Interviewer: A tryptophan stands out in a loop of this site on MspA, a protein from Mycobacteriaceae, and the binder is a 71-residue minibinder.

The target sequence is: MLFDRTISRATAAIGVSALALTAGAIANAEPSPDPIDQYPVAEGNYRPGPPPNYHVFFRTPDGLSCGIGPNGGPIGCDGVPLDAPPGTNQTFLTSGGPAEYRHSDTPTFTREGVDVLPAGHRLENWGADCGVSHQGTVTCETYGGHGFTISSTYGVLW

The starting binder is: MSEKRKELKEKIKEVYKEAKKEYPDKKDANERDGFFSDTLIKLGLIPPATDDYFGEGFEIVKEVRDELDNQ

In silico complex, binder last:
Amino acid sequence: MLFDRTISRATAAIGVSALALTAGAIANAEPSPDPIDQYPVAEGNYRPGPPPNYHVFFRTPDGLSCGIGPNGGPIGCDGVPLDAPPGTNQTFLTSGGPAEYRHSDTPTFTREGVDVLPAGHRLENWGADCGVSHQGTVTCETYGGHGFTISSTYGVLW
Amino acid sequence: MSEKRKELKEKIKEVYKEAKKEYPDKKDANERDGFFSDTLIKLGLIPPATDDYFGEGFEIVKEVRDELDNQ
């Protein structure tokens, strides 16, 4: 009976399973639960300009300009992390598809005179929300299961 | 075009009544608004938003939500 040799070969296959767990956390294959849904909604000046003020705009503590359009977008930030493709300058999201890095000639998500969204807080607009973590990441998500999390160096899109 | 607007608004009202059945609590109002618009887009009653504007018909959508929430 070759019990010891059979067990040893089966144990080698188990090591591959551990790699699958880490790959699932990094891959943009499945939407994750929005970790910011527990954050309190911030109060402040986030709807600049005269009525009707349908769009929400904010700055992150690190100075990134972001916005939340109504009705499924546009939602995003006028910046990308260092790991984004060269030539991109905007993180972009709608309810119609996965978030993406793109190039835009228009600073879609930048408005003057808006408040910083403090760490540990979120903003809502018509089924979407964005939040800033205590680690300085920005997460935005909308209905349809799409979103992004970005920092200055790293991002995840879904 | 006033008659077509009225007809569309009535269809949008029916969708909002369904959204309120799905999300009856005030604490879920943001999710209800999202479900409302997503359902309207899937039914072809309003187009999806683009980066140049927030969707044709959103004025009607907002009118319906505000009217039915304030009754």

What kind of evidence do we have?

Designer: Every structure is generated by a model, and every effect on binding is predicted from those structures rather than measured. The tryptophan is the target's W126, and the binder faces the site with its second and third helices and the loop between them. Each round is compared with the working design, meaning the best so far.

Interviewer: We begin with two replacements in the binder, D38V and E59M. What happens?

Designer: D38, in helix 2, rests against the target's Y143, and E59, in helix 3, against the target's Y54. Computed binding goes down. Valine keeps the Y143 contact, while methionine only grazes Y54. Trading these acids for hydrophobic side chains seems to add no useful packing, though this round cannot separate their effects.

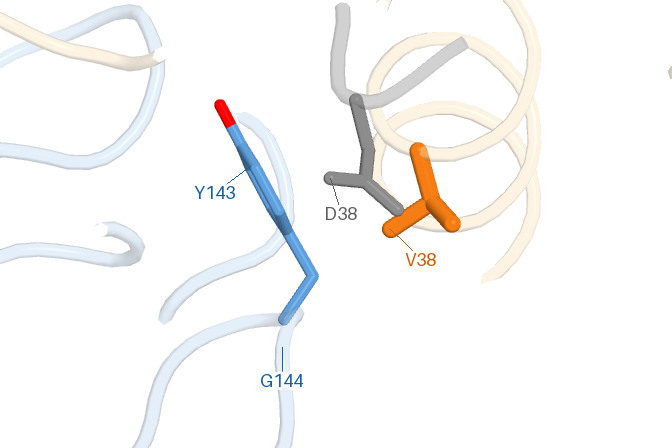
D38V is shown near the target's Y143 and G144, with the old side chain gray, the new one orange and target residues blue. Only one of the repeated predictions is pictured each time, with dashes for its possible hydrogen bonds; the description keeps to bonds found in a majority of the models.

Interviewer: What about S37Y, in helix 2?

Designer: The serine touches the target's N71 and hydrogen bonds to it. Tyrosine is computed to be strongly unfavorable. The binder has no reliable placement, so I can only infer that the large, rigid ring fits poorly here.

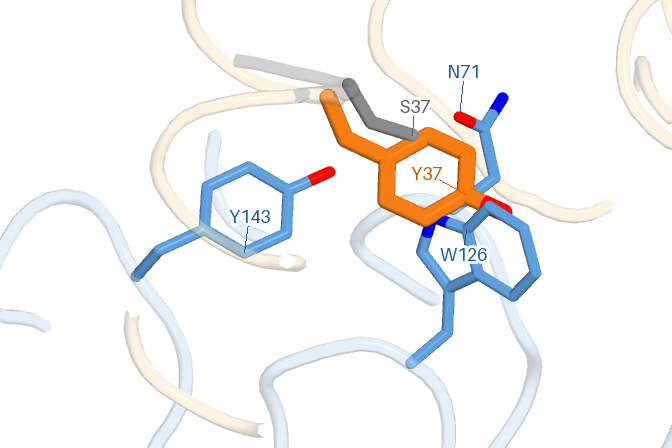
S37Y is laid onto the earlier pose beside the target's N71, W126 and Y143.

Interviewer: And D33W, one turn back along that helix?

Designer: D33 lies against the target's W126. The replacement is predicted to diminish binding sharply, and the complex becomes uncertain. Two tryptophans can stack, but that takes room and a suitable angle, which this position may not offer.

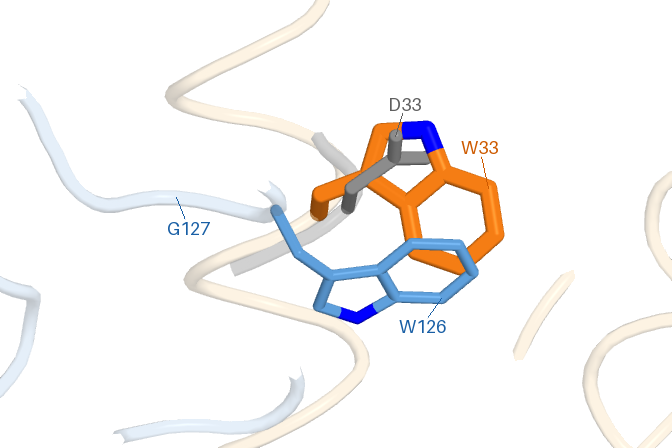
D33W is overlaid on the earlier pose with the target's W126 and G127.

Interviewer: How does F58K fare in helix 3?

Designer: F58 nestles among the target's Y54, P70, N71 and W126. With lysine, computed binding goes far down. No trustworthy pose emerges, but a flexible, charged chain is probably a poor substitute for a ring in such nonpolar surroundings.

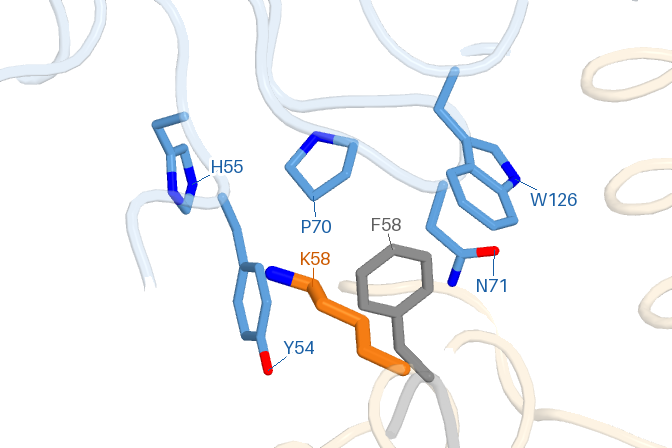
F58K appears on the earlier pose among the target's Y54, H55, P70, N71 and W126.

Interviewer: What do N30Y and G34M do together?

Designer: Both are in helix 2. N30 packs against the target's E124 and G127 and hydrogen bonds to the backbone of its W126, G127 and A128. The binder's G34 just brushes the target's W126, G127 and Y143. The pair is computed to be highly unfavorable, with no dependable new contacts. Losing the amide's hydrogen bonds could be responsible, as could crowding where glycine leaves space.

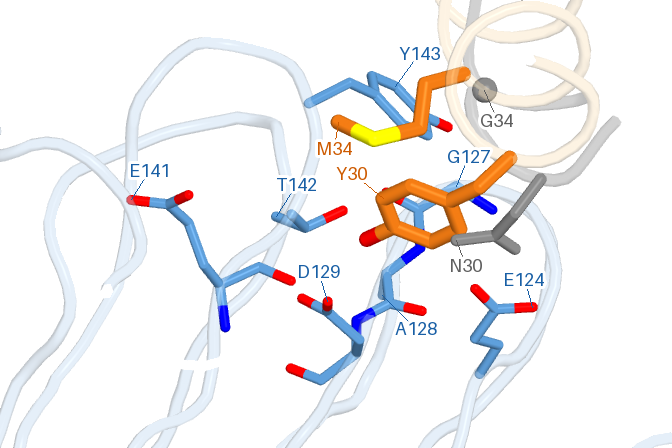
N30Y and G34M are set on the earlier pose near the target's E124, G127, A128 and Y143.

Interviewer: And D38F with A49L?

Designer: D38 meets the target's Y143, while A49, in the binder's loop, sits against the target's G73. Computed binding drops steeply, and the binder's position is unresolved. Either larger side chain might overfill a close contact.

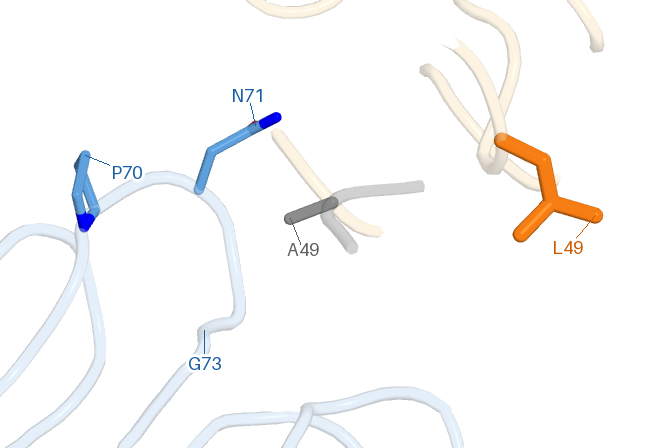
A49L is laid onto the earlier pose by the target's P70, N71 and G73.

Interviewer: Suppose helix 3 takes both F58I and R65Y.

Designer: F58 spans the target's Y54, P70, N71 and W126, and the binder's R65 also leans on W126. This combination is predicted to diminish binding. Tyrosine still reaches W126, but isoleucine retains only N71, and the binder's F54 loses the target's P70. A shorter, branched side chain probably cannot cover the same surface as the ring, although R65Y may contribute too.

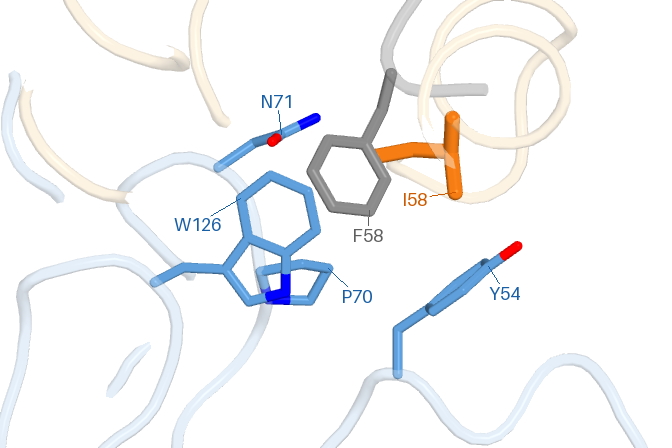
F58I is shown with the target's Y54, P70, N71 and W126.

Interviewer: What does D38V do by itself?

Designer: It replaces the aspartate beside the target's Y143, and it is computed to be very unfavorable, leaving no convincing pose. Valine's lack of charge or its weak preference for helices could matter. The loss is larger than when E59M accompanies it, which the contacts do not explain.

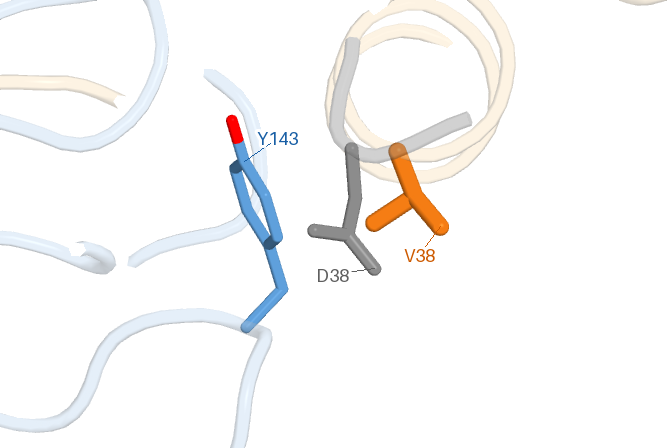
D38V is shown beside the target's Y143.

Interviewer: How about A49I, in the loop?

Designer: Alanine's methyl group touches the target's G73. Isoleucine sends computed binding far down. The resulting geometry is uncertain, but a contact with glycine is a close approach to backbone, which likely leaves little room for branching.

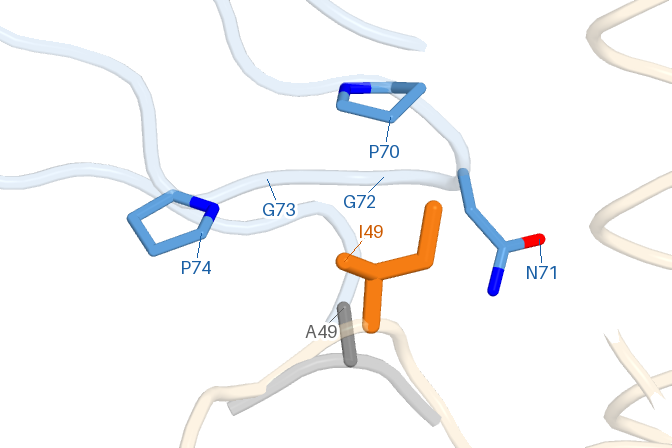
A49I is overlaid on the earlier pose along the target's loop from P70 to P74.

Interviewer: Back in helix 2, what comes of G34Q and S37K?

Designer: G34 skims the target's W126, G127 and Y143, and S37 hydrogen bonds to the target's N71. Together the replacements are predicted to diminish binding greatly. Without a settled pose, my guess is that long polar chains are hard to accommodate or keep hydrated where the helix runs so close to the target.

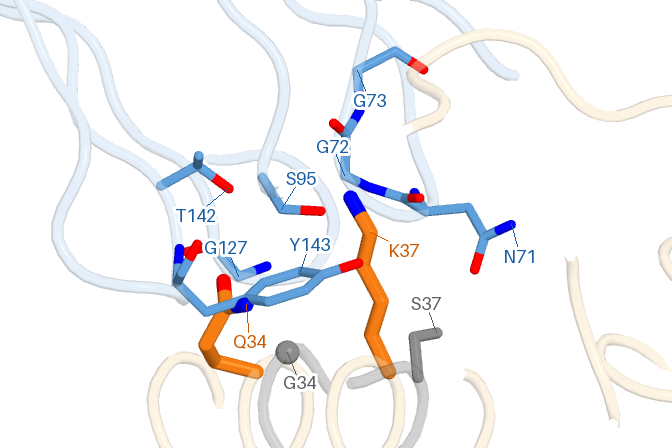
S37K and G34Q appear on the earlier pose near the target's N71, S95, G127 and Y143.

Interviewer: What is the prediction for E59Y?

Designer: E59 lies against the target's Y54. Tyrosine there is computed to be markedly unfavorable. The binder cannot be placed with confidence, and the contacts give no clear reason. An aromatic neighbor evidently does not guarantee useful stacking.

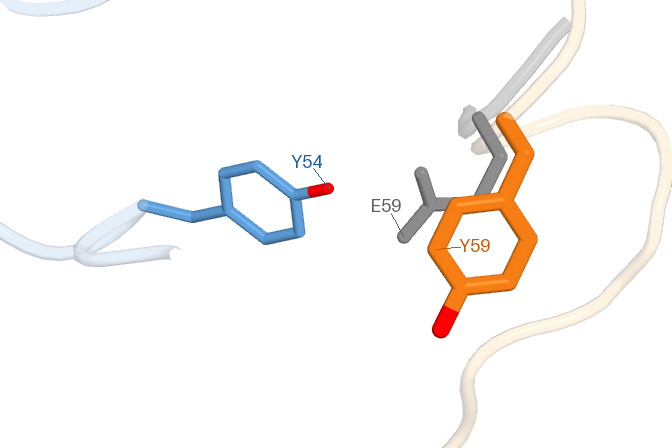
E59Y is set on the earlier pose next to the target's Y54.

Interviewer: And N30F alongside T50I?

Designer: N30 hydrogen bonds to the target's backbone from W126 to A128, whereas T50, in the binder's loop, hardly reaches the target's P74. Computed binding falls a long way, and no clear arrangement results. Phenylalanine's side chain cannot make those bonds, a plausible cause, though T50I is not cleared.

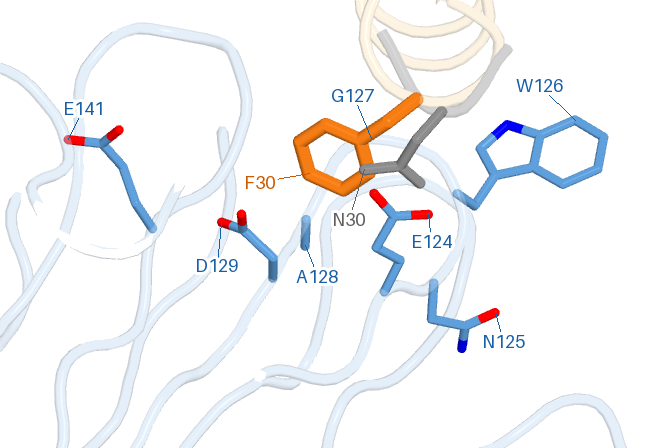
N30F is laid onto the earlier pose beside the target's stretch from E124 to D129.

Interviewer: What if N30T is paired with A49L?

Designer: The asparagine holds that same stretch of target backbone, and the alanine meets the target's G73. These replacements are predicted to diminish binding severely, leaving the pose in doubt. Threonine is polar but may lack the amide's reach, and leucine may crowd the loop. Either could account for the loss.

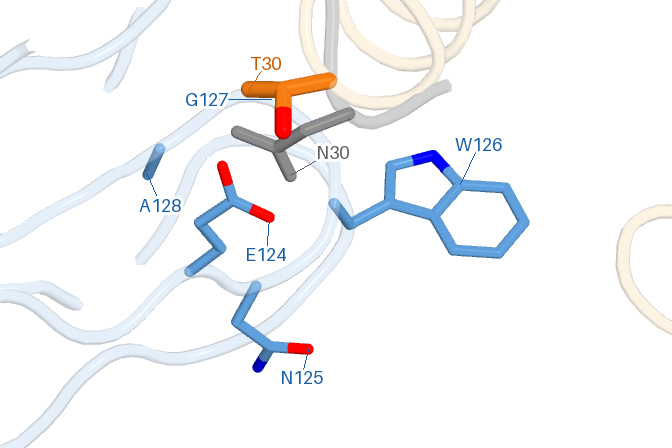
N30T is overlaid on the earlier pose with the target's E124 through A128.

Interviewer: How does D33H turn out?

Designer: It removes the aspartate resting on the target's W126, and computed binding goes down sharply. The new contacts are unreliable. Since histidine and tryptophan fare alike, this position may prefer a small side chain, a negative charge or both.

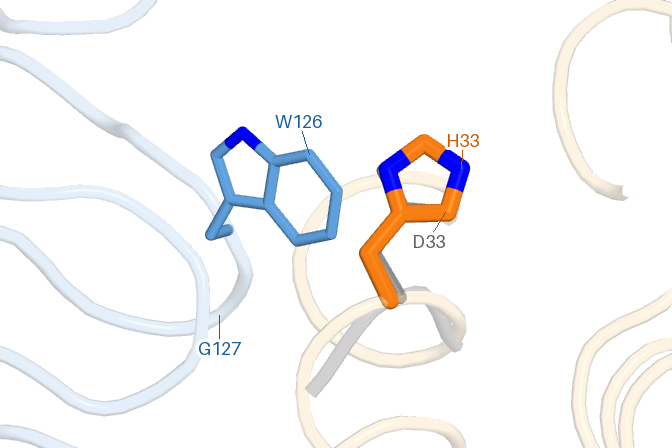
D33H is shown with the target's W126 and G127.

Interviewer: What happens with K62I, in helix 3?

Designer: In the working design, still the starting sequence, K62 touches the target's Y54. Isoleucine is predicted to boost binding greatly, and this variant becomes the working design. I62 contacts both Y54 and W126 on the target, so a compact hydrophobic group probably bridges the rings without the cost of burying a charge. Contacts shift elsewhere too: the binder's Y53 takes over the target's H55 and P70 from the binder's F54.

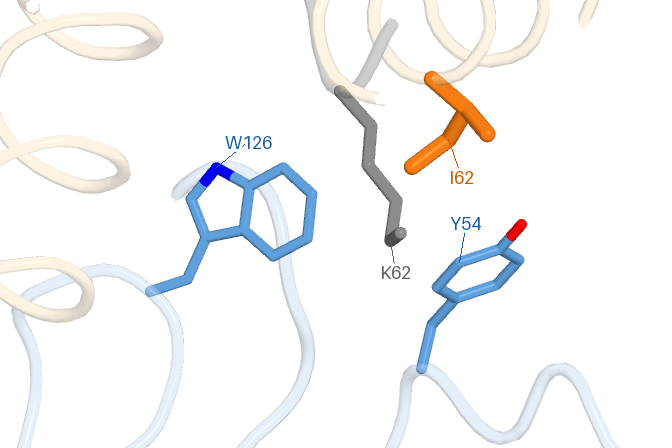
K62I is shown with the target's Y54 and W126.

Interviewer: With I62 in place, what do A29G and S37L do?

Designer: Both are in helix 2. A29 has no lasting contact with the target, while S37 touches the target's N71 and here hydrogen bonds to both N71 and W126. Computed binding goes up, so the pair joins the working design. G29 likewise makes no steady contact. Leucine gives up the serine's bonds and settles against the target's W126 and Y143, perhaps filling a nonpolar gap without tyrosine's bulk or lysine's charge.

Meanwhile, the binder's N30 loses a hydrogen bond to the backbone of the target's N125 and its backbone-to-backbone bond with G127. The binder's E31 also no longer sits close to the target's E124, which may ease repulsion. Neither replacement can take sole credit.

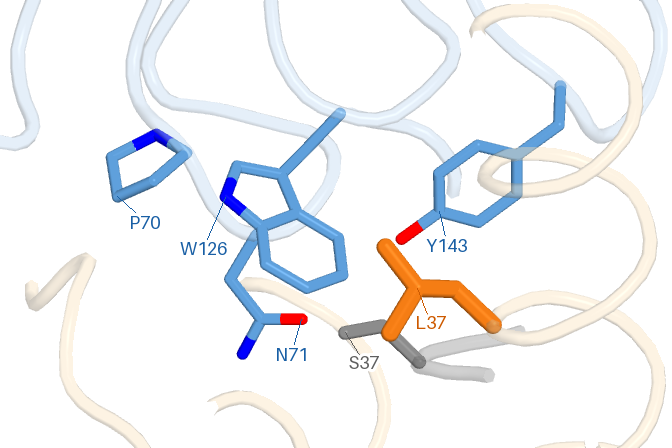
S37L is shown among the target's P70, N71, W126 and Y143.

Interviewer: Which design comes out best overall?

Designer: The one carrying A29G, S37L and K62I. Its computed binding is far above that of the start, and its interface is predicted with confidence.

Its sequence is: MSEKRKELKEKIKEVYKEAKKEYPDKKDGNERDGFFLDTLIKLGLIPPATDDYFGEGFEIVIEVRDELDNQ

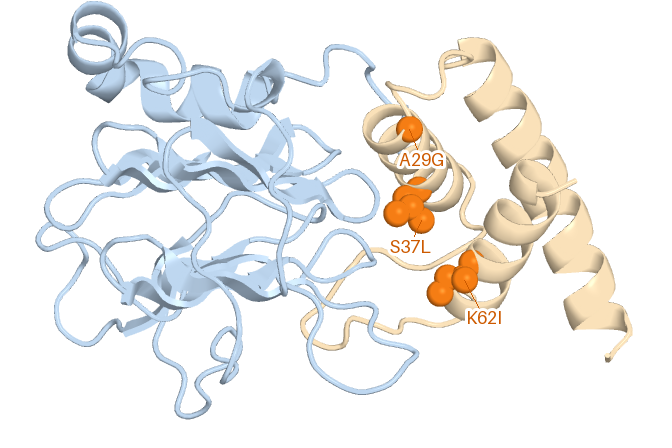
The whole final complex is shown with the target pale blue, the binder pale orange and the side chains that differ from the start as orange spheres.

Interviewer: So what does this target want from a binder?

Designer: The predictions favor surrounding the target's W126, which the binder does with D33, F36, L37, F58, V61, I62 and R65. Aliphatic side chains at binder positions 62 and 37 link that tryptophan to the target's Y54 and Y143, respectively, with the cleaner evidence for isoleucine at 62. Position 58 appears to need its aromatic ring, and the binder's Y53 and F54 add cover for the target's Y54.

Among the binder's polar residues, the predictions favor N30 for bonding to the target's backbone, and short aspartates at 33 and 38. Its D51 keeps a salt bridge to the target's R102, though no round tests it. They also favor staying small at 49, and possibly at 34. What they argue against in the binder is lysine at 58, valine at 38, and rings at 33, 37 or 59, even with a target aromatic close by.